The target is thioredoxin.

Target sequence: MMVNEIKNSQQFEQQVLNSANPVFVDFWAECCGPCRSVSPVVEELSTEYDGKVDFVKINVDENGELAQKYSVFSIPTITIFKNGEVVSQKVGASTKESFKTMIDSALS

Starting nanobody, numbered sequentially along the chain: QVQLVESGGGLVQVGGSLRLSCVVSGSVSDLERIGWYRQAPGKRREMVADIAEGDRTYYAGSVKGRFTISRDNAKKTSYLQMNNVKPEDTGVYYCRLLWEGIYWGQGTQVTVSS

Backbone model:
């Protein structure tokens, strides 16, 4: 519920590139087993950082050119944007603690 | 402290060639995820070429067949060979390393003139 799905480049520009908050972006796909372990963690984080960080997800099968623009060649990949720029990127599934470290660095 | 330093930029005629270099210094064990981005005037910085896991290479559609990325892990250096350059290749080229975080170089200007 706190994680919005980005479905096209216009939404990406509006919700990610032009956001006043840092944006945590979950690049995922339907047939990605490890993505399933990441989703619940991202939902928990979206609640914990509500008002400080925006959370979105992007299906790479539907947004392949967008993913390629930001060096997303495998999933899951977590990317944090701040002021329209990539400030952090993590490839592969990881722990809640690892993601919190990424987020806290972006807020500092 | 990890630092990335680009070199090799400058003026180049349409159809010409340039070779950019990115030297990585600091406590870095490998260049597994290293790549090149560019920022054209009035646009956001975007991927041009990247080396990913398993030494797979990726290229933006606009440069495929003209640019070649490579790396030398022993020298901690990545290269971008730019051939048959076009006016739309003008921009600031940045080296990017993904290694316990994202590291960017300061950028090197490439200007393609007719």
């Amino acid at each position: 519920m706190m994680v919005n799905e980005i479905k096209n480049s216009q939404q990406f520009e509006q919700q990610v590139l032009n956001s006043a908050n840092p944006v945590f972006v979950d690049f995922w796909a339907e047939c990605c087993g490890p993505c399933r372990s990441v989703s619940p963690v991202v939902e928990e984080l979206s609640t914990e950082y509500d008002g400080k960080v925006d959370f979105v997800k992007i299906n790479v099968d539907e947004n392949g050119e967008l993913a390629q623009k930001y060096s997303v060649f495998s999933i899951p990949t977590i990317t944090i944007f701040k002021n329209g720029e990539v400030v952090s990127q993590k490839v592969g599934a990881s722990t809640k603690e690892s993601f919190k470290t990424m987020i806290d660095s972006a807020l500092s | 402290q990890v630092q990335l330093v680009e070199s090799g930029g400058g003026l180049v005629q349409v159809g010409g060639s340039l070779r950019l270099s990115c030297v990585v210094s600091g406590s870095v064990s490998d260049l597994e995820r290293i790549g090149w981005y560019r920022q054209a005037p009035g646009k956001r910085r975007e991927m041009v070429a990247d080396i990913a896991e398993g030494d797979r290479t990726y290229y933006a559609g606009s440069v495929k067949g003209r640019f070649t990325i490579s790396r030398d892990n022993a020298k901690k250096t990545s290269y971008l060979q730019m051939n048959n350059v076009k006016p739309e290749d003008t921009g600031v080229y940045y080296c990017r390393l993904l290694w316990e975080g994202i590291y960017w170089g300061q950028g090197t200007q490439v200007t393609v003139s007719s």

All structures and binding outcomes here are computed predictions, not measurements.

## Trial 1: E53F

The nanobody's E53, in CDR2, has no lasting contact with the target and is swapped for phenylalanine. Predicted binding is sharply reduced, and the model cannot place the variant with confidence. The contacts do not explain the loss, so the starting design remains the parent sequence without a clear lesson about this position.

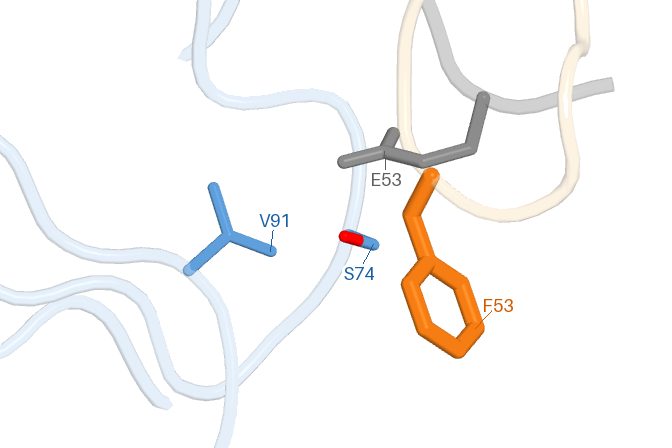
E53F near target S74 and V91, with the old side chain in gray, the new one in orange and target residues in blue. Each close-up shows one of several predicted models, with close polar atoms joined by dashes; some don't hold up in repeat predictions, and the text doesn't count them.

## Trial 2: D50N

D50, also in CDR2, hydrogen-bonds to S71 and lies against F73, both in a target loop. With asparagine here, predicted binding is greatly reduced, and no reliable complex emerges. The side chains are almost the same size, which suggests that aspartate's charge or its ability to accept hydrogen bonds matters.

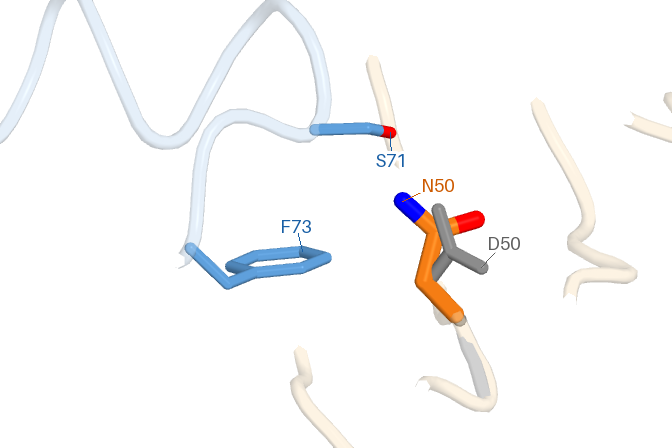
D50N beside target S71 and F73, with the variant overlaid on the parent's pose.

## Trial 3: R96V

Valine replaces R96, a CDR3 residue that hydrogen-bonds to Q89 on a target strand. The result is a large reduction in predicted binding, with the nanobody's placement uncertain. A short, nonpolar side chain probably cannot stand in for arginine's long reach and hydrogen-bond donors.

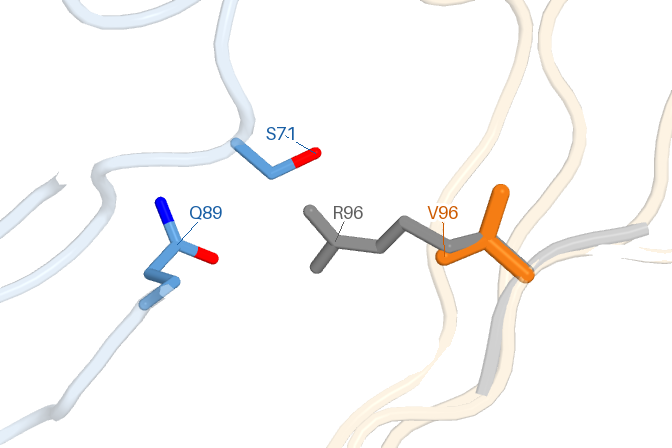
R96V near target S71 and Q89, superimposed on the parent's pose.

## Trial 4: R33Q, Y58L, L98M and I102V

R33 in CDR1 hydrogen-bonds to the backbone of target S71 and, like Y58 in CDR2, touches target F73. In CDR3, L98 rests against target Q89, and I102 against target S88 and Q89. Swapping all four reduces predicted binding and leaves no dependable pose. Both the loop and strand contacts are altered, so no single swap can be blamed.

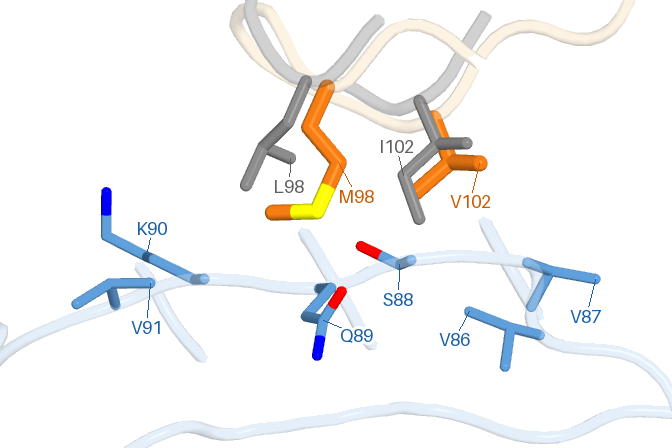
I102V and L98M beside target residues V86 to V91.

## Trial 5: E53Q, Y58W, R96Q and L98S

Here the binder's E53 has no steady partner, Y58 touches target F73, and R96 and L98 both meet target Q89. Predicted binding is strongly reduced, and the pose is unresolved. Shortening both partners of Q89 may weaken the hold on the strand, though the other swaps could contribute.

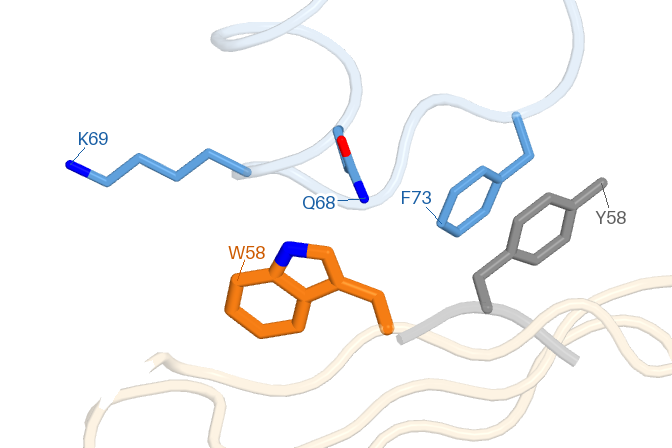
Y58W near target Q68, K69 and F73.

## Trial 6: D50E, Y59F, R96S and L98F

D50 engages target S71 and F73, while the backbone of Y59, in CDR2, hydrogen-bonds to target Q68. R96 and L98 contact target Q89. Together the swaps reduce predicted binding, and no trustworthy complex results. Glutamate keeps aspartate's charge but extends it, and serine lacks arginine's reach. Either could disturb a hydrogen bond, but the trial cannot separate the effects.

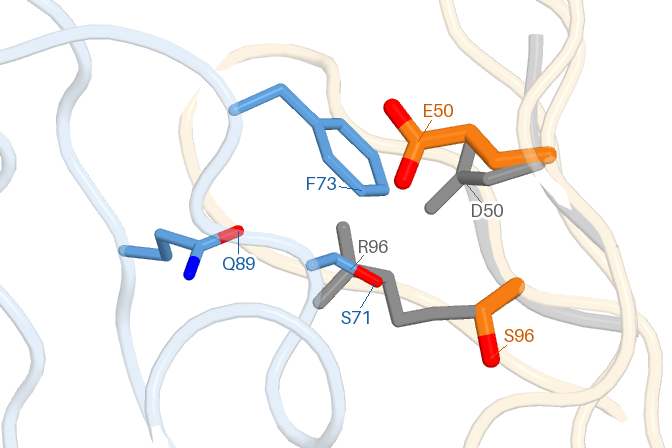
D50E and R96S near target S71, F73 and Q89, overlaid on the parent's pose.

## Trial 7: R33K, E53F, Y58F and I102L

R33 contacts target S71 and F73, E53 has no regular contact, Y58 touches target F73, and I102 lies against target S88 and Q89. Predicted binding is greatly reduced, with no convincing placement. E53F was damaging alone, so this result says little about the three conservative swaps that accompany it.

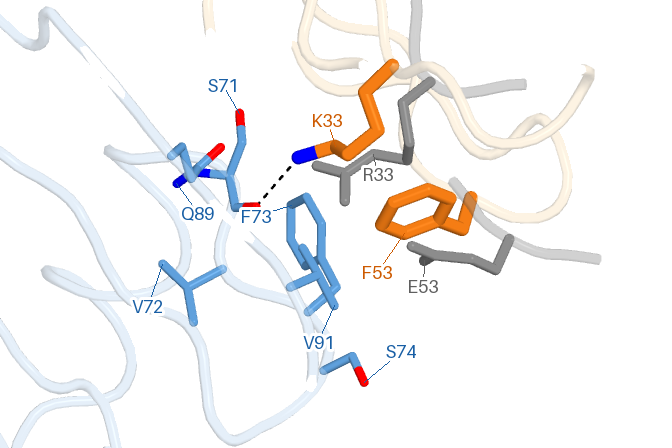
R33K and E53F near target S71 to S74, Q89 and V91.

## Trial 8: I102L

The CDR3 isoleucine that meets target S88 and Q89 becomes leucine, this time alone. Predicted binding is improved, and the variant becomes the parent sequence. L102 lies along target V86, V87 and S88. Leucine branches one carbon farther from the backbone than isoleucine, which likely helps it reach the nonpolar valines. A useful swap can thus be hidden in an unfavorable group, as in trial 7.

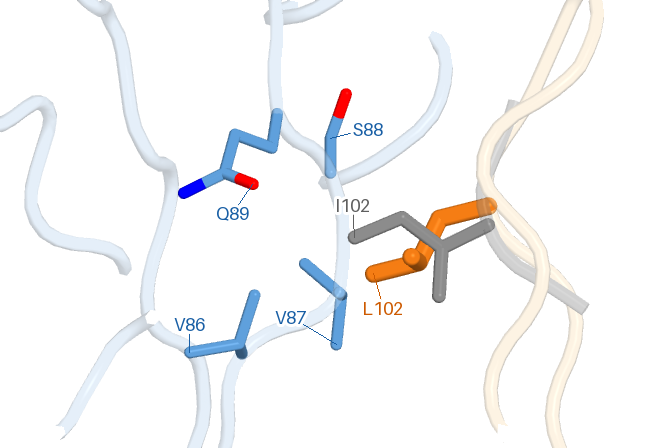
I102L against target V86, V87, S88 and Q89.

## Trial 9: E53R

In the new parent sequence, E53 just grazes target V91. Reversing its charge with arginine sharply reduces predicted binding, and the pose becomes uncertain. So faint a contact does not account for a loss of this size.

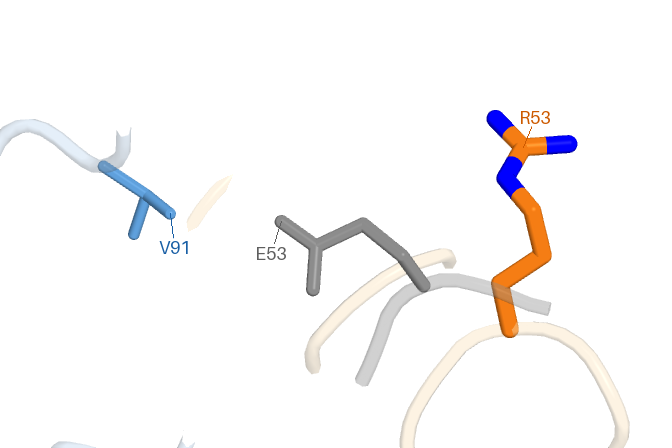
E53R near target V91.

## Trial 10: R96L

Leucine takes the place of R96, the hydrogen-bond partner of target Q89. Predicted binding is heavily reduced, and the model finds no secure arrangement. Leucine is larger than the valine of trial 3 but equally unable to hydrogen-bond through its side chain, pointing to a need for a long, polar residue.

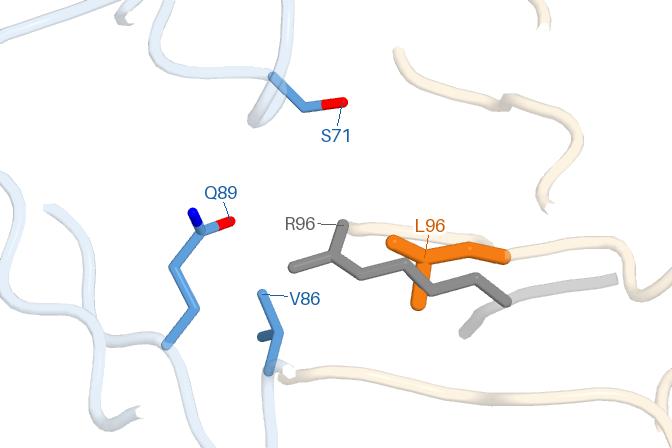
R96L near target S71, V86 and Q89.

## Trial 11: L98S

The binder's L98, which rests against target Q89, becomes serine. A large reduction in predicted binding follows, with no reliable pose. Although glutamine has a polar tip, its methylene groups offer a surface for packing, and serine is probably too small to cover it.

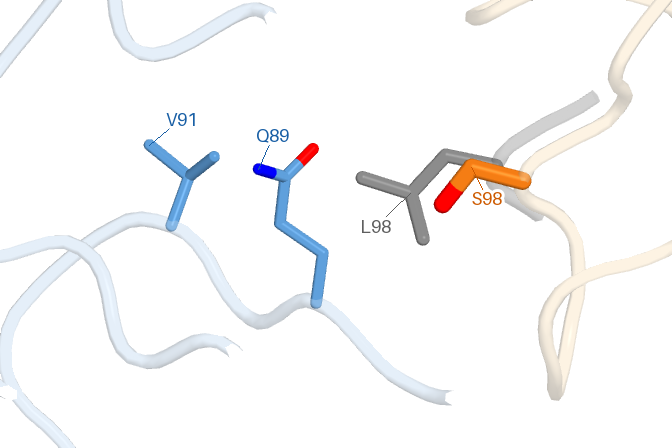
L98S near target Q89 and V91.

## Trial 12: R33Q

In the current parent sequence, R33 only brushes target V91. Glutamine in its place improves predicted binding and is carried forward. Q33 hydrogen-bonds to the backbone of target S71 and touches F73, as arginine did in the starting design. The shorter, neutral side chain may settle more readily against this loop. The gain comes even though binder E46 loses its salt bridge and packing with target K69, and binder M47 loses its backbone hydrogen bond to that residue.

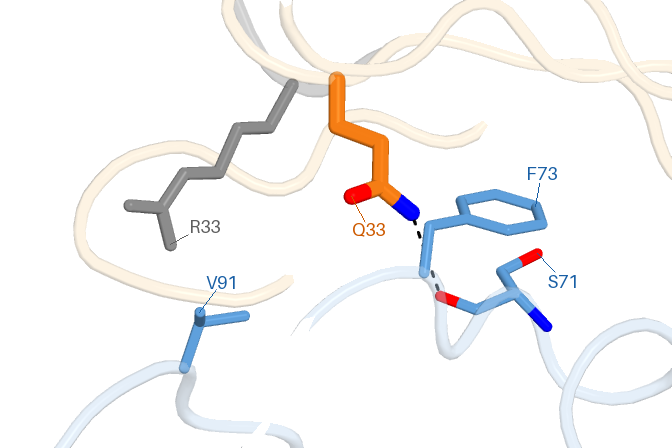
R33Q near target S71, F73 and V91.

## Trial 13: Q33R, A52N, L98A and L102R

Q33 contacts target S71 and F73, and A52 in CDR2 also touches F73. L98 and L102 meet target Q89 and S88, respectively. Predicted binding is greatly reduced, and the complex cannot be modelled confidently. The set undoes the previous gain, trims L98 and puts a charge near the strand's valines, so several causes are plausible.

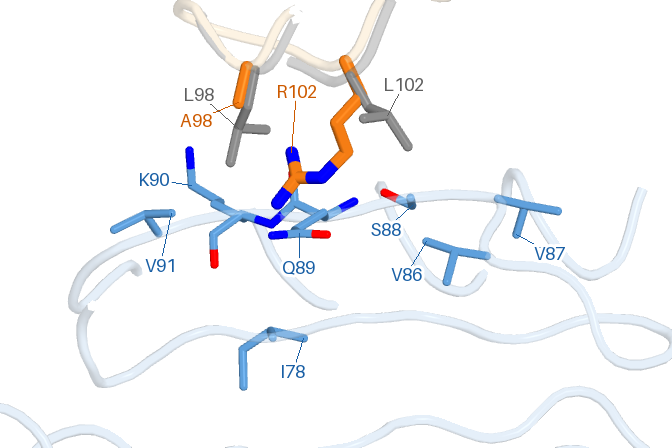
L102R and L98A near target I78 and V86 to V91, superimposed on the parent's pose.

## Trial 14: Y58W

Y58 now lies against target Q68 and F73. Enlarging it to tryptophan reduces predicted binding. W58 keeps both partners, but binder A52 loses touch with F73. The larger ring may shift the local fit at its neighbor's expense.

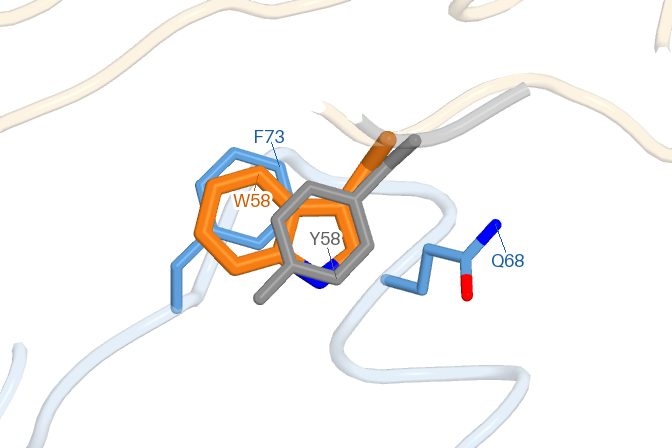
Y58W beside target Q68 and F73.

## Trial 15: L102F

Phenylalanine replaces L102, which in this parent sequence contacts target S88. Predicted binding is sharply reduced, with no well-defined pose. Both residues are hydrophobic, so shape is the likelier issue: a broad, rigid ring may not fit where leucine does.

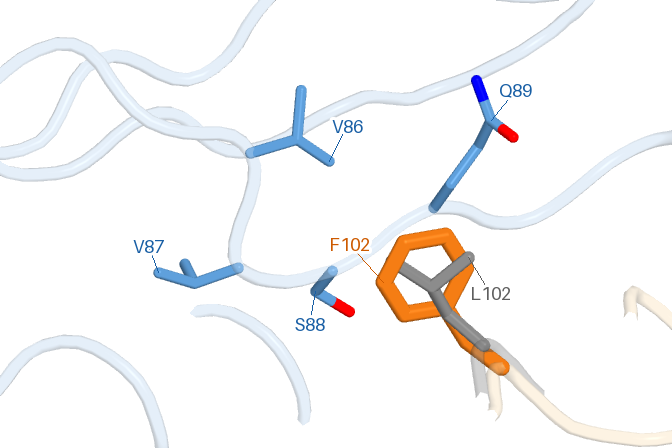
L102F beside target V86 to Q89.

## Trial 16: Y58R

The tyrosine against target Q68 and F73 is swapped for arginine. This greatly reduces predicted binding and leaves the placement in doubt. A flexible, charged chain seems a poorer partner for F73 than an aromatic ring, consistent with the smaller loss for tryptophan.

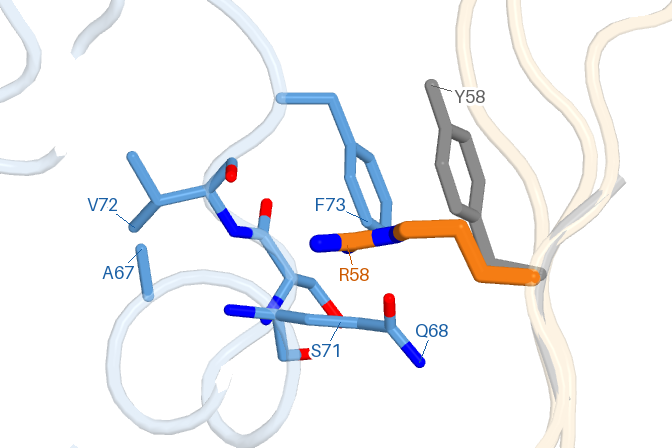
Y58R near target A67, Q68 and S71 to F73, overlaid on the parent's pose.

## Trial 17: A52V

A52 touches target F73 with its lone methyl group. With valine, predicted binding is improved, and the swap joins the parent sequence. V52 retains the contact, probably covering more of the ring with nonpolar surface. That appears to outweigh the lost contact between binder M47 and target Q68.

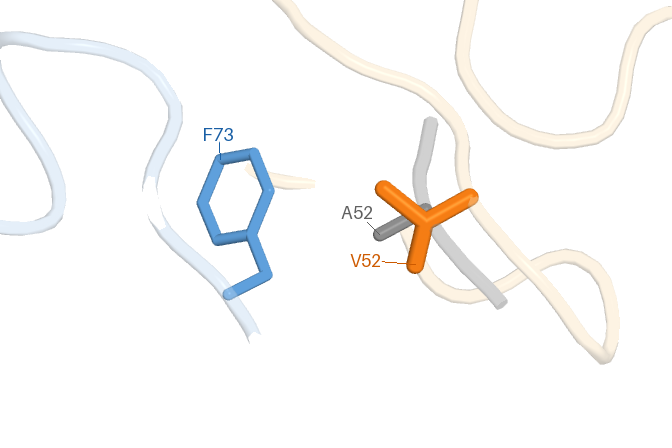
A52V against target F73.

## Trial 18: L31I, E53R, W99A and G101N

These swaps fall in CDR1 (L31), CDR2 (E53) and CDR3 (W99 and G101), at residues with no steady target contact. Predicted binding is improved, and all four are carried forward.

The new residues make no steady contact either. Instead, framework residue M47 gains packing with target Q68 and F73 and recovers its backbone hydrogen bond to K69. The effect is presumably indirect, perhaps through loop shape, and cannot be credited to one swap. E53R was strongly unfavorable alone in trial 9, so its effect apparently depends on the surrounding sequence.

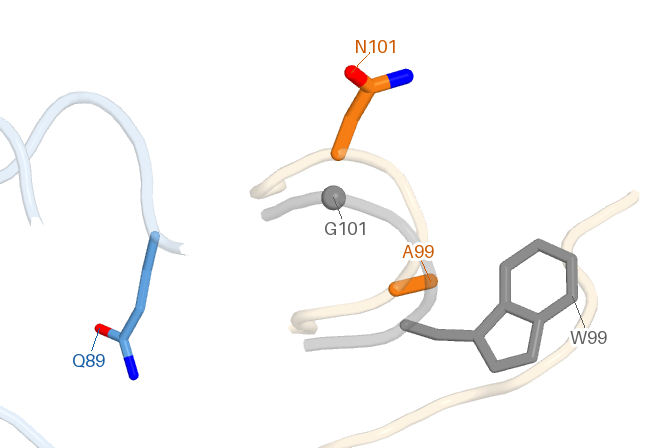
G101N and W99A, shown with target Q89.

## Trial 19: V52T, Y58R, Y59M and L102M

V52 and Y58 both touch target F73, the backbone of Y59 hydrogen-bonds to target Q68, and L102 lies along target V86 to S88. Predicted binding is greatly reduced, so the parent sequence stands. The nanobody shifts, and none of the new residues holds a steady contact. Binder Q33 and Y37 lose their hydrogen bonds to target S71, and Q33 also leaves F73. Y58R, already damaging alone, is a likely contributor.

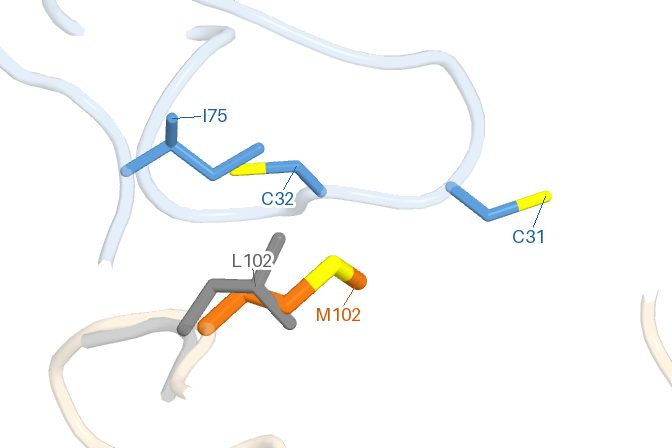
L102M with target C31, C32 and I75, with the parent laid onto the variant's pose.

## What the target wants

The best design comes from trial 18 and carries L31I, R33Q, A52V, E53R, W99A, G101N and I102L. Its predicted binding is greatly improved over the start, with a confidently modelled interface.

Final sequence: QVQLVESGGGLVQVGGSLRLSCVVSGSVSDIEQIGWYRQAPGKRREMVADIVRGDRTYYAGSVKGRFTISRDNAKKTSYLQMNNVKPEDTGVYYCRLLAENLYWGQGTQVTVSS

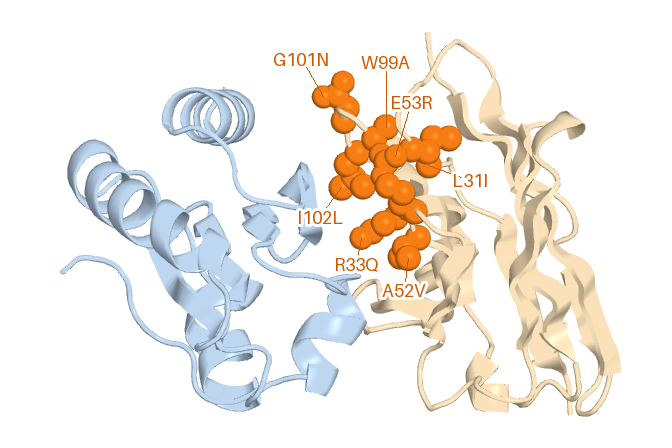
The final complex, with the target in pale blue, the binder in pale orange and side chains that differ from the start as orange spheres.

At the target's S71 and F73 loop, the predictions favor hydrogen-bond partners for the serine and close packing around the ring. Binder Q33, Y37 and D50 supply the hydrogen bonds, while V52 and Y58 help enclose F73. Position 33 does better with glutamine than arginine, 50 with aspartate than asparagine, 52 with valine than alanine, and 58 with tyrosine than tryptophan or arginine.

Along the target strand from V86 to Q89, the predictions favor a long hydrogen-bond donor at binder position 96, as arginine provides, and leucines at 98 and 102.

Other contacts support these patches, though none was tested by a single swap. Binder M47 and Y59 make backbone hydrogen bonds to target K69 and Q68, respectively. Binder R45 forms a salt bridge with target E85, R44 meets target L17 and N18, and E32 touches target V91.

The predictions argue against neutralizing binder position 50, making 96 nonpolar, shrinking 98 to serine, or adding bulk at 58 or 102. Positions without steady contacts, such as 53, also need care, because swaps there can move predicted binding substantially in ways that depend on the rest of the nanobody.